# Fitting a minibinder to the loops of ribosomal protein uL30m

A tyrosine flanked by two arginines sat on one loop of the target, with a phenylalanine on another loop nearby. The target was the large ribosomal subunit protein uL30m from Trebouxiophyceae, possibly just one domain of it, and the binder was a helical miniprotein of 67 residues.

Target sequence: MSAEPVRKLYITLRRSFAGTRETQRKTLESLGLRYREQTVIQNNDGCTRGAISKVKHLVEVETDQAFAARKAAEAAARAAREPIRVLHPR

Starting binder: SRYDELVRMAEMLLAYTARRTSSEKFSPFRMEFGEILEGPKSLEEAINALEYFLEDLYDFYMELLSQ

Backbone model:
Amino acid sequence: MSAEPVRKLYITLRRSFAGTRETQRKTLESLGLRYREQTVIQNNDGCTRGAISKVKHLVEVETDQAFAARKAAEAAARAAREPIRVLHPR
Amino acid sequence: SRYDELVRMAEMLLAYTARRTSSEKFSPFRMEFGEILEGPKSLEEAINALEYFLEDLYDFYMELLSQ
Repeated sequence: MSAEPVRKLYITLRRSFAGTRETQRKTLESLGLRYREQTVIQNNDGCTRGAISKVKHLVEVETDQAFAARKAAEAAARAAREPIRVLHPR
Repeated sequence: SRYDELVRMAEMLLAYTARRTSSEKFSPFRMEFGEILEGPKSLEEAINALEYFLEDLYDFYMELLSQ
């Protein structure tokens, strides 16, 4: 359990808008999330937490320290392997 | 450049997808692409967003072809 005062929430959209219901998309838009893997910074207040609860399965919420650690790990993993760069529409 | 290449691939795949599905199912992809073109604050962020977008769009397109 964390005793620290969490003032900011880093909210990342983990799933694309494709296949989501319109009400869920509107909730994501109210949080400022417009595309997959976009991160927004919001105040830790009741309105924000209420919106998050409606889209909990689509987003990930982190502290600033947790977010920075995860992004550093992702950058290291990406550097260790080739990213997906070419798609074939057939 | 990597960015220009990804944008061209996304535009091509969006055009193919638009022909094979309803506007209701297609519109979220078109809207998200537009947001990716204007939203990211760095080239690295834009490339990352495009790569995830192409992955999702490609999966959707392949599902359409399998139907």

All structures and outcomes here came from computation, not from measured affinities. Each variant was built from and compared with the best design so far, called the template.

## Helix 2 and its surroundings

The first variant, P28L/E32W, had weaker predicted binding than the start. It replaced a proline and an acid in helix 2 with hydrophobic side chains. Neither design could be placed reliably on the target, so contacts could not explain the difference.

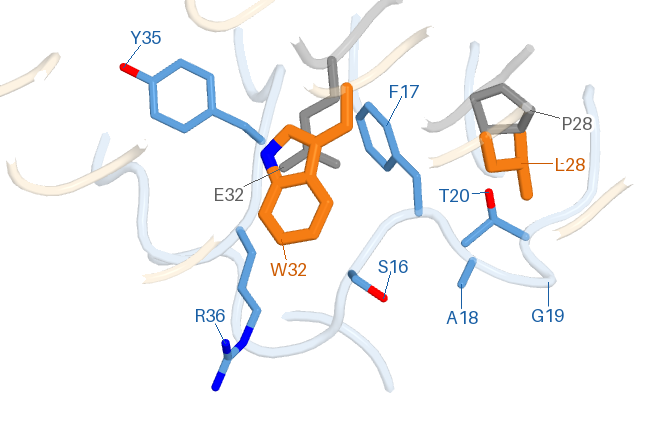
P28L/E32W near target F17, A18 and Y35, with old side chains in gray, new ones in orange and target residues in blue. Here and below, any dashes link polar atoms that lie close in one sampled model; a bond that most other predictions lack is treated as absent in the text.

P40Y/Y58A also weakened predicted binding. An aromatic ring was added to the loop after helix 2 and another was removed from helix 3, but the binding mode remained uncertain, as did the cause.

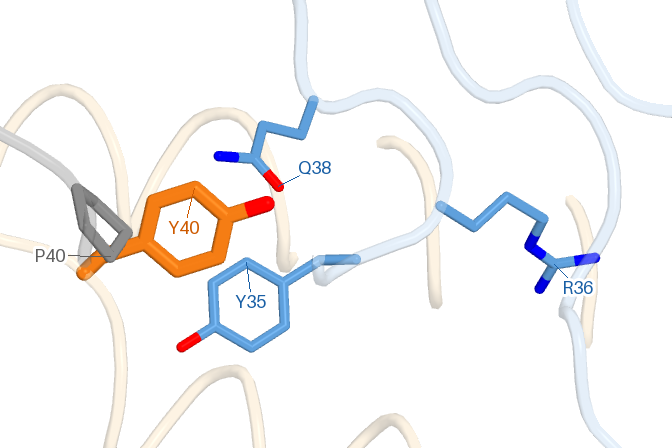
P40Y beside target Y35, R36 and Q38.

Y16E/E35H made predicted binding far stronger and became the template. The binder now had a defined position, with its H35 resting against target R34 and hydrogen bonding to that residue's backbone. Binder E16, in helix 1, made no consistent contact with the target. The histidine offered the more visible explanation, although the mutations were not tested separately.

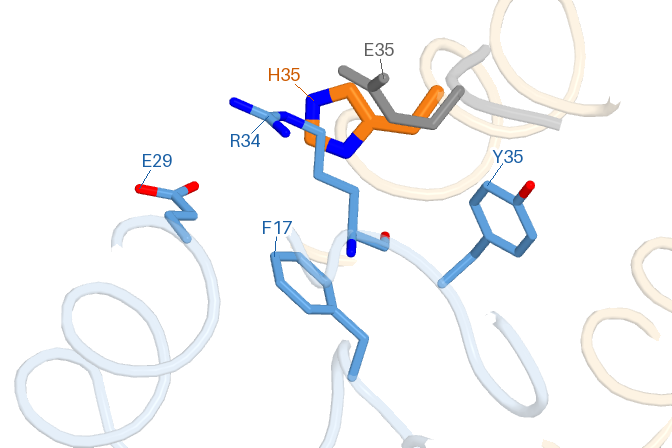
E35H among target F17, E29, R34 and Y35.

With P28D/Y52N, predicted binding was stronger again, and both mutations were kept. Binder P28 had lain against target A18 and R25. D28 retained those contacts, reached F17, hydrogen bonded to the G19 backbone and formed a salt bridge with R25. A short acid plausibly suited this meeting of exposed backbone and positive charge. In helix 3, Y52 had leaned on target R36 and E37, whereas N52 lay against R36 and hydrogen bonded to it through both backbone and side chain.

Elsewhere, binder E24 gained a salt bridge with target R25, and binder K25 settled against A18 and G19. Binder E32 lost a hydrogen bond to the A18 backbone, and binder D56 lost contact with target S16.

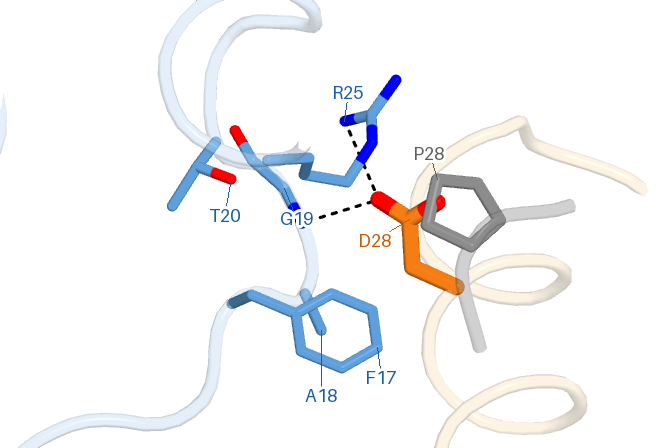
P28D with target F17, A18, G19 and R25.

## Around the target's Y35, R36 and F17

P40L/E45M left predicted binding far weaker, with no dependable placement on the target. In the template, binder P40 had rested on target Y35 while E45 hydrogen bonded to it. Tyrosine offers both a ring and a hydroxyl, and this variant may have disturbed the partners of each.

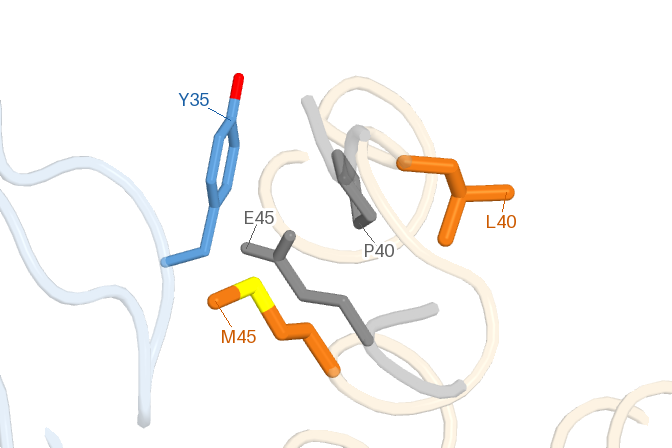
P40L/E45M around target Y35.

For D28F/N48H, predicted binding was much weaker and the complex was poorly defined. Binder N48 had only grazed target E37, so suspicion fell mainly on position 28, where a phenylalanine side chain could reproduce neither the hydrogen bond to G19 nor the salt bridge with R25.

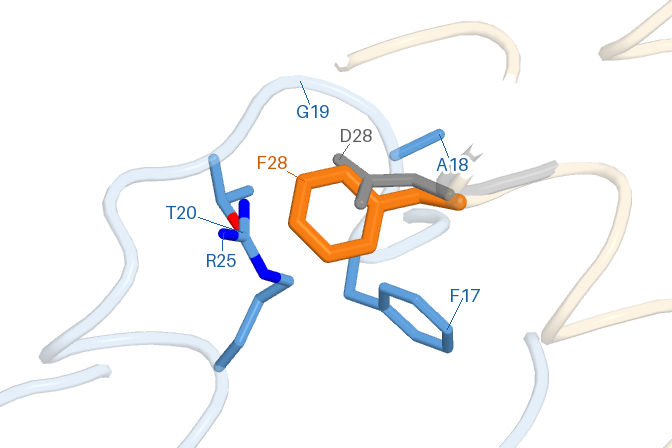
D28F laid onto the template's pose, near target F17, G19 and R25.

H35W/D56Y sharply weakened predicted binding and left the binder's position unresolved. Its H35 had sat against target F17 and R34, and its D56 had formed a salt bridge with R36. The added bulk, the lost charge or both could have been responsible.

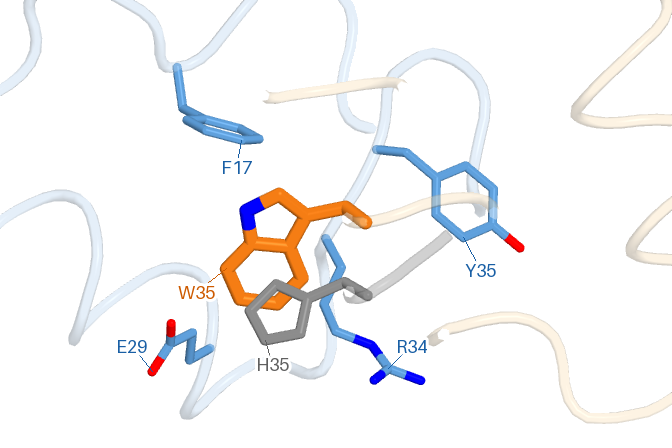
H35W beside target F17, R34 and Y35.

E24S/D56E gave far weaker predicted binding too, without a trustworthy model of the complex. Serine removed the charge that had paired with target R25. Glutamate kept the charge facing R36 but lengthened the side chain, and whether that extra reach mattered could not be separated from the loss at position 24.

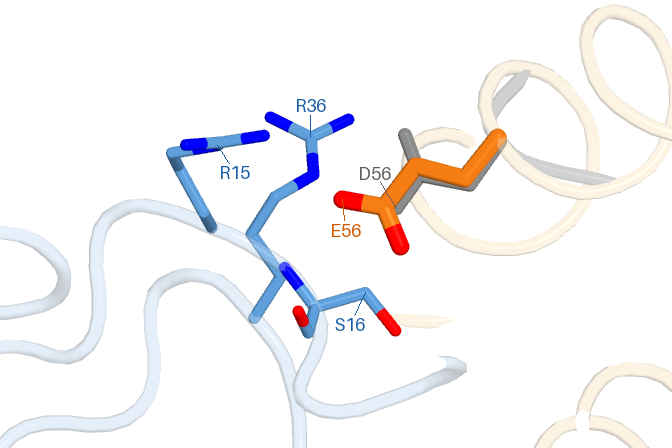
D56E overlaid on the template's pose, with target R15, S16 and R36.

After D28Y/E32Q, predicted binding was much weaker and no clear arrangement emerged. Binder E32 had spanned both target loops, touching F17 and Y35 while hydrogen bonding to S16 and the R36 backbone. Glutamine has a similar size but swaps an acceptor for a donor, which may have upset that network just as tyrosine displaced the short acid at position 28.

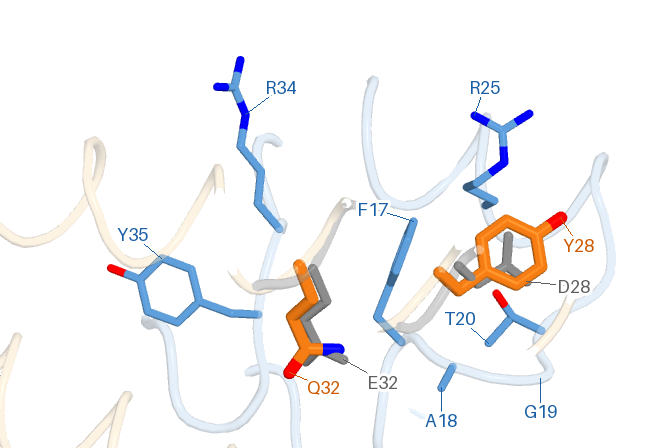
D28Y/E32Q with target F17, G19, R25 and Y35.

H35Q/D56W was also predicted to bind far more weakly, with no settled orientation. The binder lost both the ring that had met target F17 and R34 and an acid that had paired with R36.

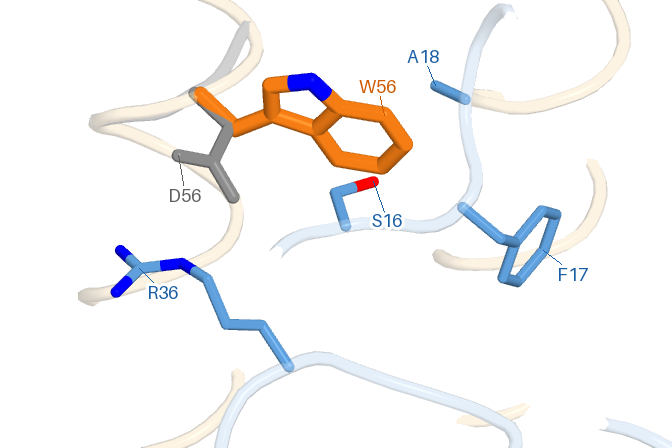
D56W laid onto the template's pose, near target S16, F17 and R36.

E55W/D56W greatly weakened predicted binding, and the interface could no longer be modelled reliably. Both binder acids had formed salt bridges with target R36. Tryptophan can stack against arginine, but here the large rings apparently could not stand in for charge pairing.

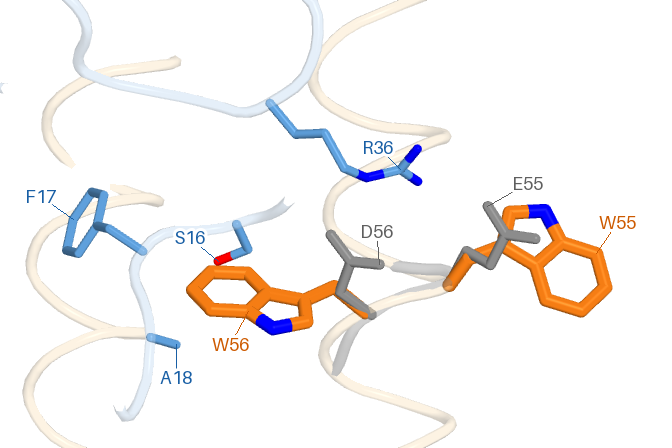
E55W/D56W superimposed on the template's pose, beside target S16, F17 and R36.

S22D/H35F left predicted binding about the same, so the template was retained. Binder position 22 had no lasting target contact as either residue, while F35 lay against F17 and R34 just as histidine had. This suggested that a compact ring was enough at position 35, and that the earlier losses involving it may have owed much to the accompanying D56 mutations.

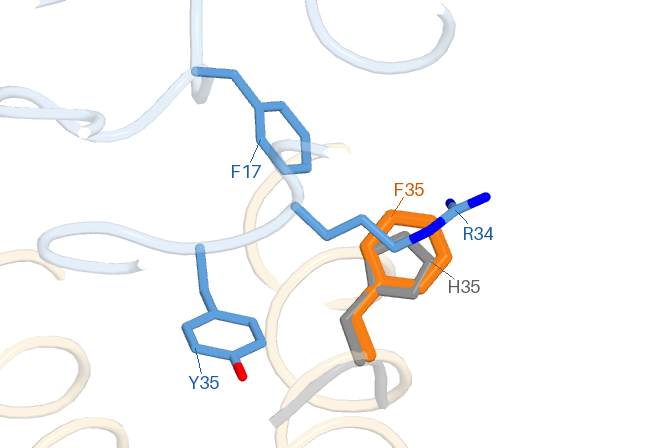
H35F with target F17, R34 and Y35.

## The start of helix 2 and the target's A18 to R25

K25F/I36S produced far weaker predicted binding and an uncertain placement. Binder K25 had lain along target A18 and G19, and I36 against Y35. A rigid ring may have fitted the loop less well than flexible lysine, while serine offered little hydrophobic surface to the tyrosine.

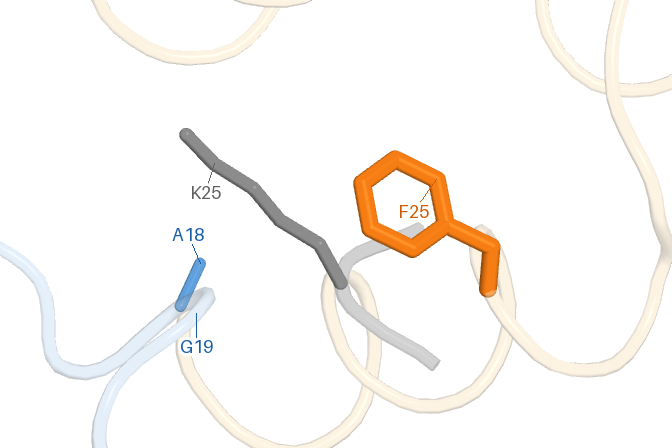
K25F overlaid on the template's pose, next to target A18 and G19.

A15D/E24K strengthened predicted binding and became the template. Binder E24 had paired with target R25, whereas K24 lay against target E22, formed a salt bridge with it and hydrogen bonded to the T20 backbone. The reversal brought a positive charge near R25, and binder D28 lost its salt bridge to that arginine. The new contacts may have outweighed those costs, though an indirect contribution from position 15, which had no persistent target contact before or after, remained possible.

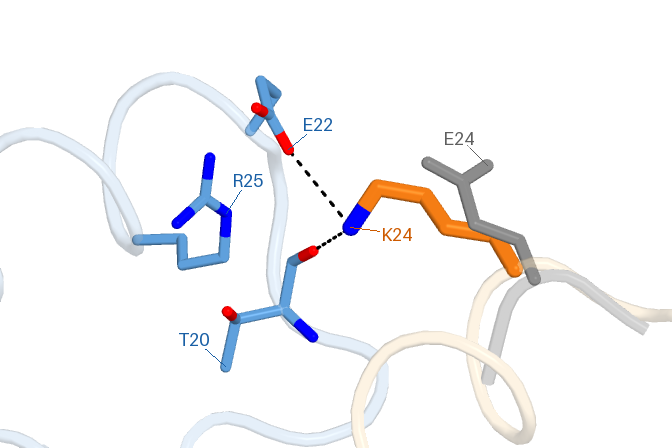
E24K among target T20, E22 and R25.

With D28W/H35Y, predicted binding became far weaker and the binding mode unclear. Since phenylalanine had been tolerated at binder position 35, the likelier cause was tryptophan replacing D28 against target F17, A18 and G19. An effect of the tyrosine's hydroxyl could not be excluded.

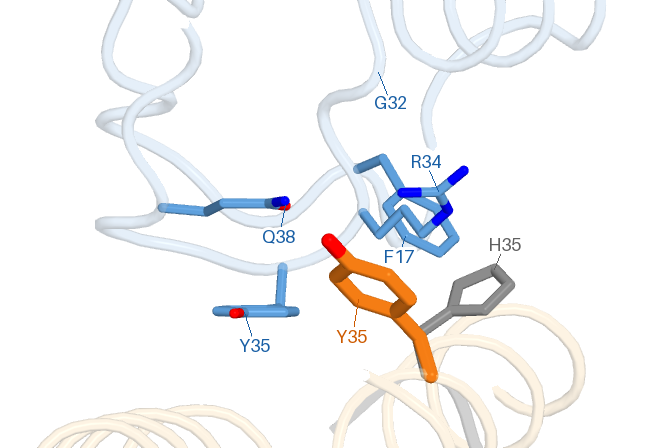
H35Y laid onto the template's pose, near target F17, R34 and Y35.

K25I/D28Y likewise made predicted binding much weaker, leaving no reliable complex to inspect. Both original residues had contacted target A18 and G19. Every variant with an aromatic residue at binder position 28 had thus fared badly, consistent with crowding or loss of the hydrogen bond to G19, although each carried a second mutation.

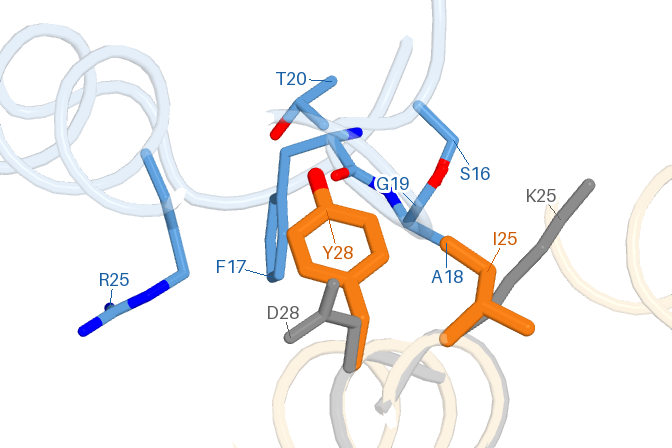
K25I/D28Y superimposed on the template's pose, with target F17, A18, G19 and R25.

## The whole interface

The best design was the start plus A15D/Y16E/E24K/P28D/E35H/Y52N. Its predicted binding was far stronger than that of the start, and its interface was modelled with confidence.

Final binder: SRYDELVRMAEMLLDETARRTSSKKFSDFRMEFGHILEGPKSLEEAINALENFLEDLYDFYMELLSQ

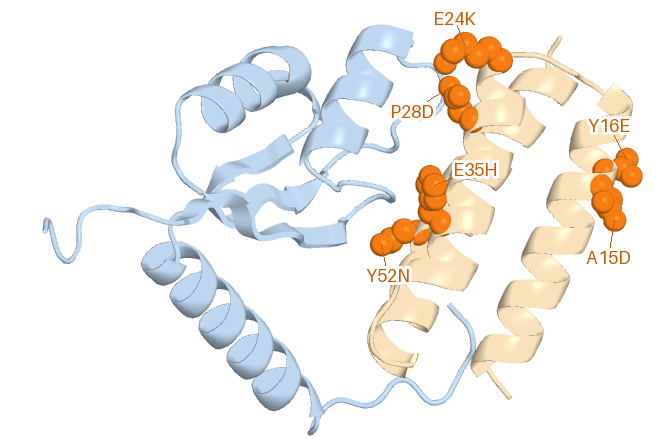
The final complex, with the target in pale blue, the binder in pale orange and side chains that differ from the start as orange spheres.

Helices 2 and 3 and the loop between them carried the interface. Because mutations came in pairs, the preferences at single positions remained inferences.

Along the target's F17 to E22 stretch, the predictions favored a lysine at binder position 24 to reach E22, a flexible lysine at 25, and a short hydrogen bond acceptor, aspartate, at 28. Binder F29 and M31 added hydrophobic contact, E32 linked the two target loops, and a compact ring at 35, histidine or phenylalanine, met F17 and R34.

Around target Y35, they favored the binder's nonpolar I36, P40 and A49, with E45 as a hydrogen bond partner. Target R36 was best served by a small polar residue at 52 and acids at 55 and 56. The changes to avoid, according to the predictions, were aromatic residues at 28 or 56 and removal of the side chains that surrounded Y35 and R36.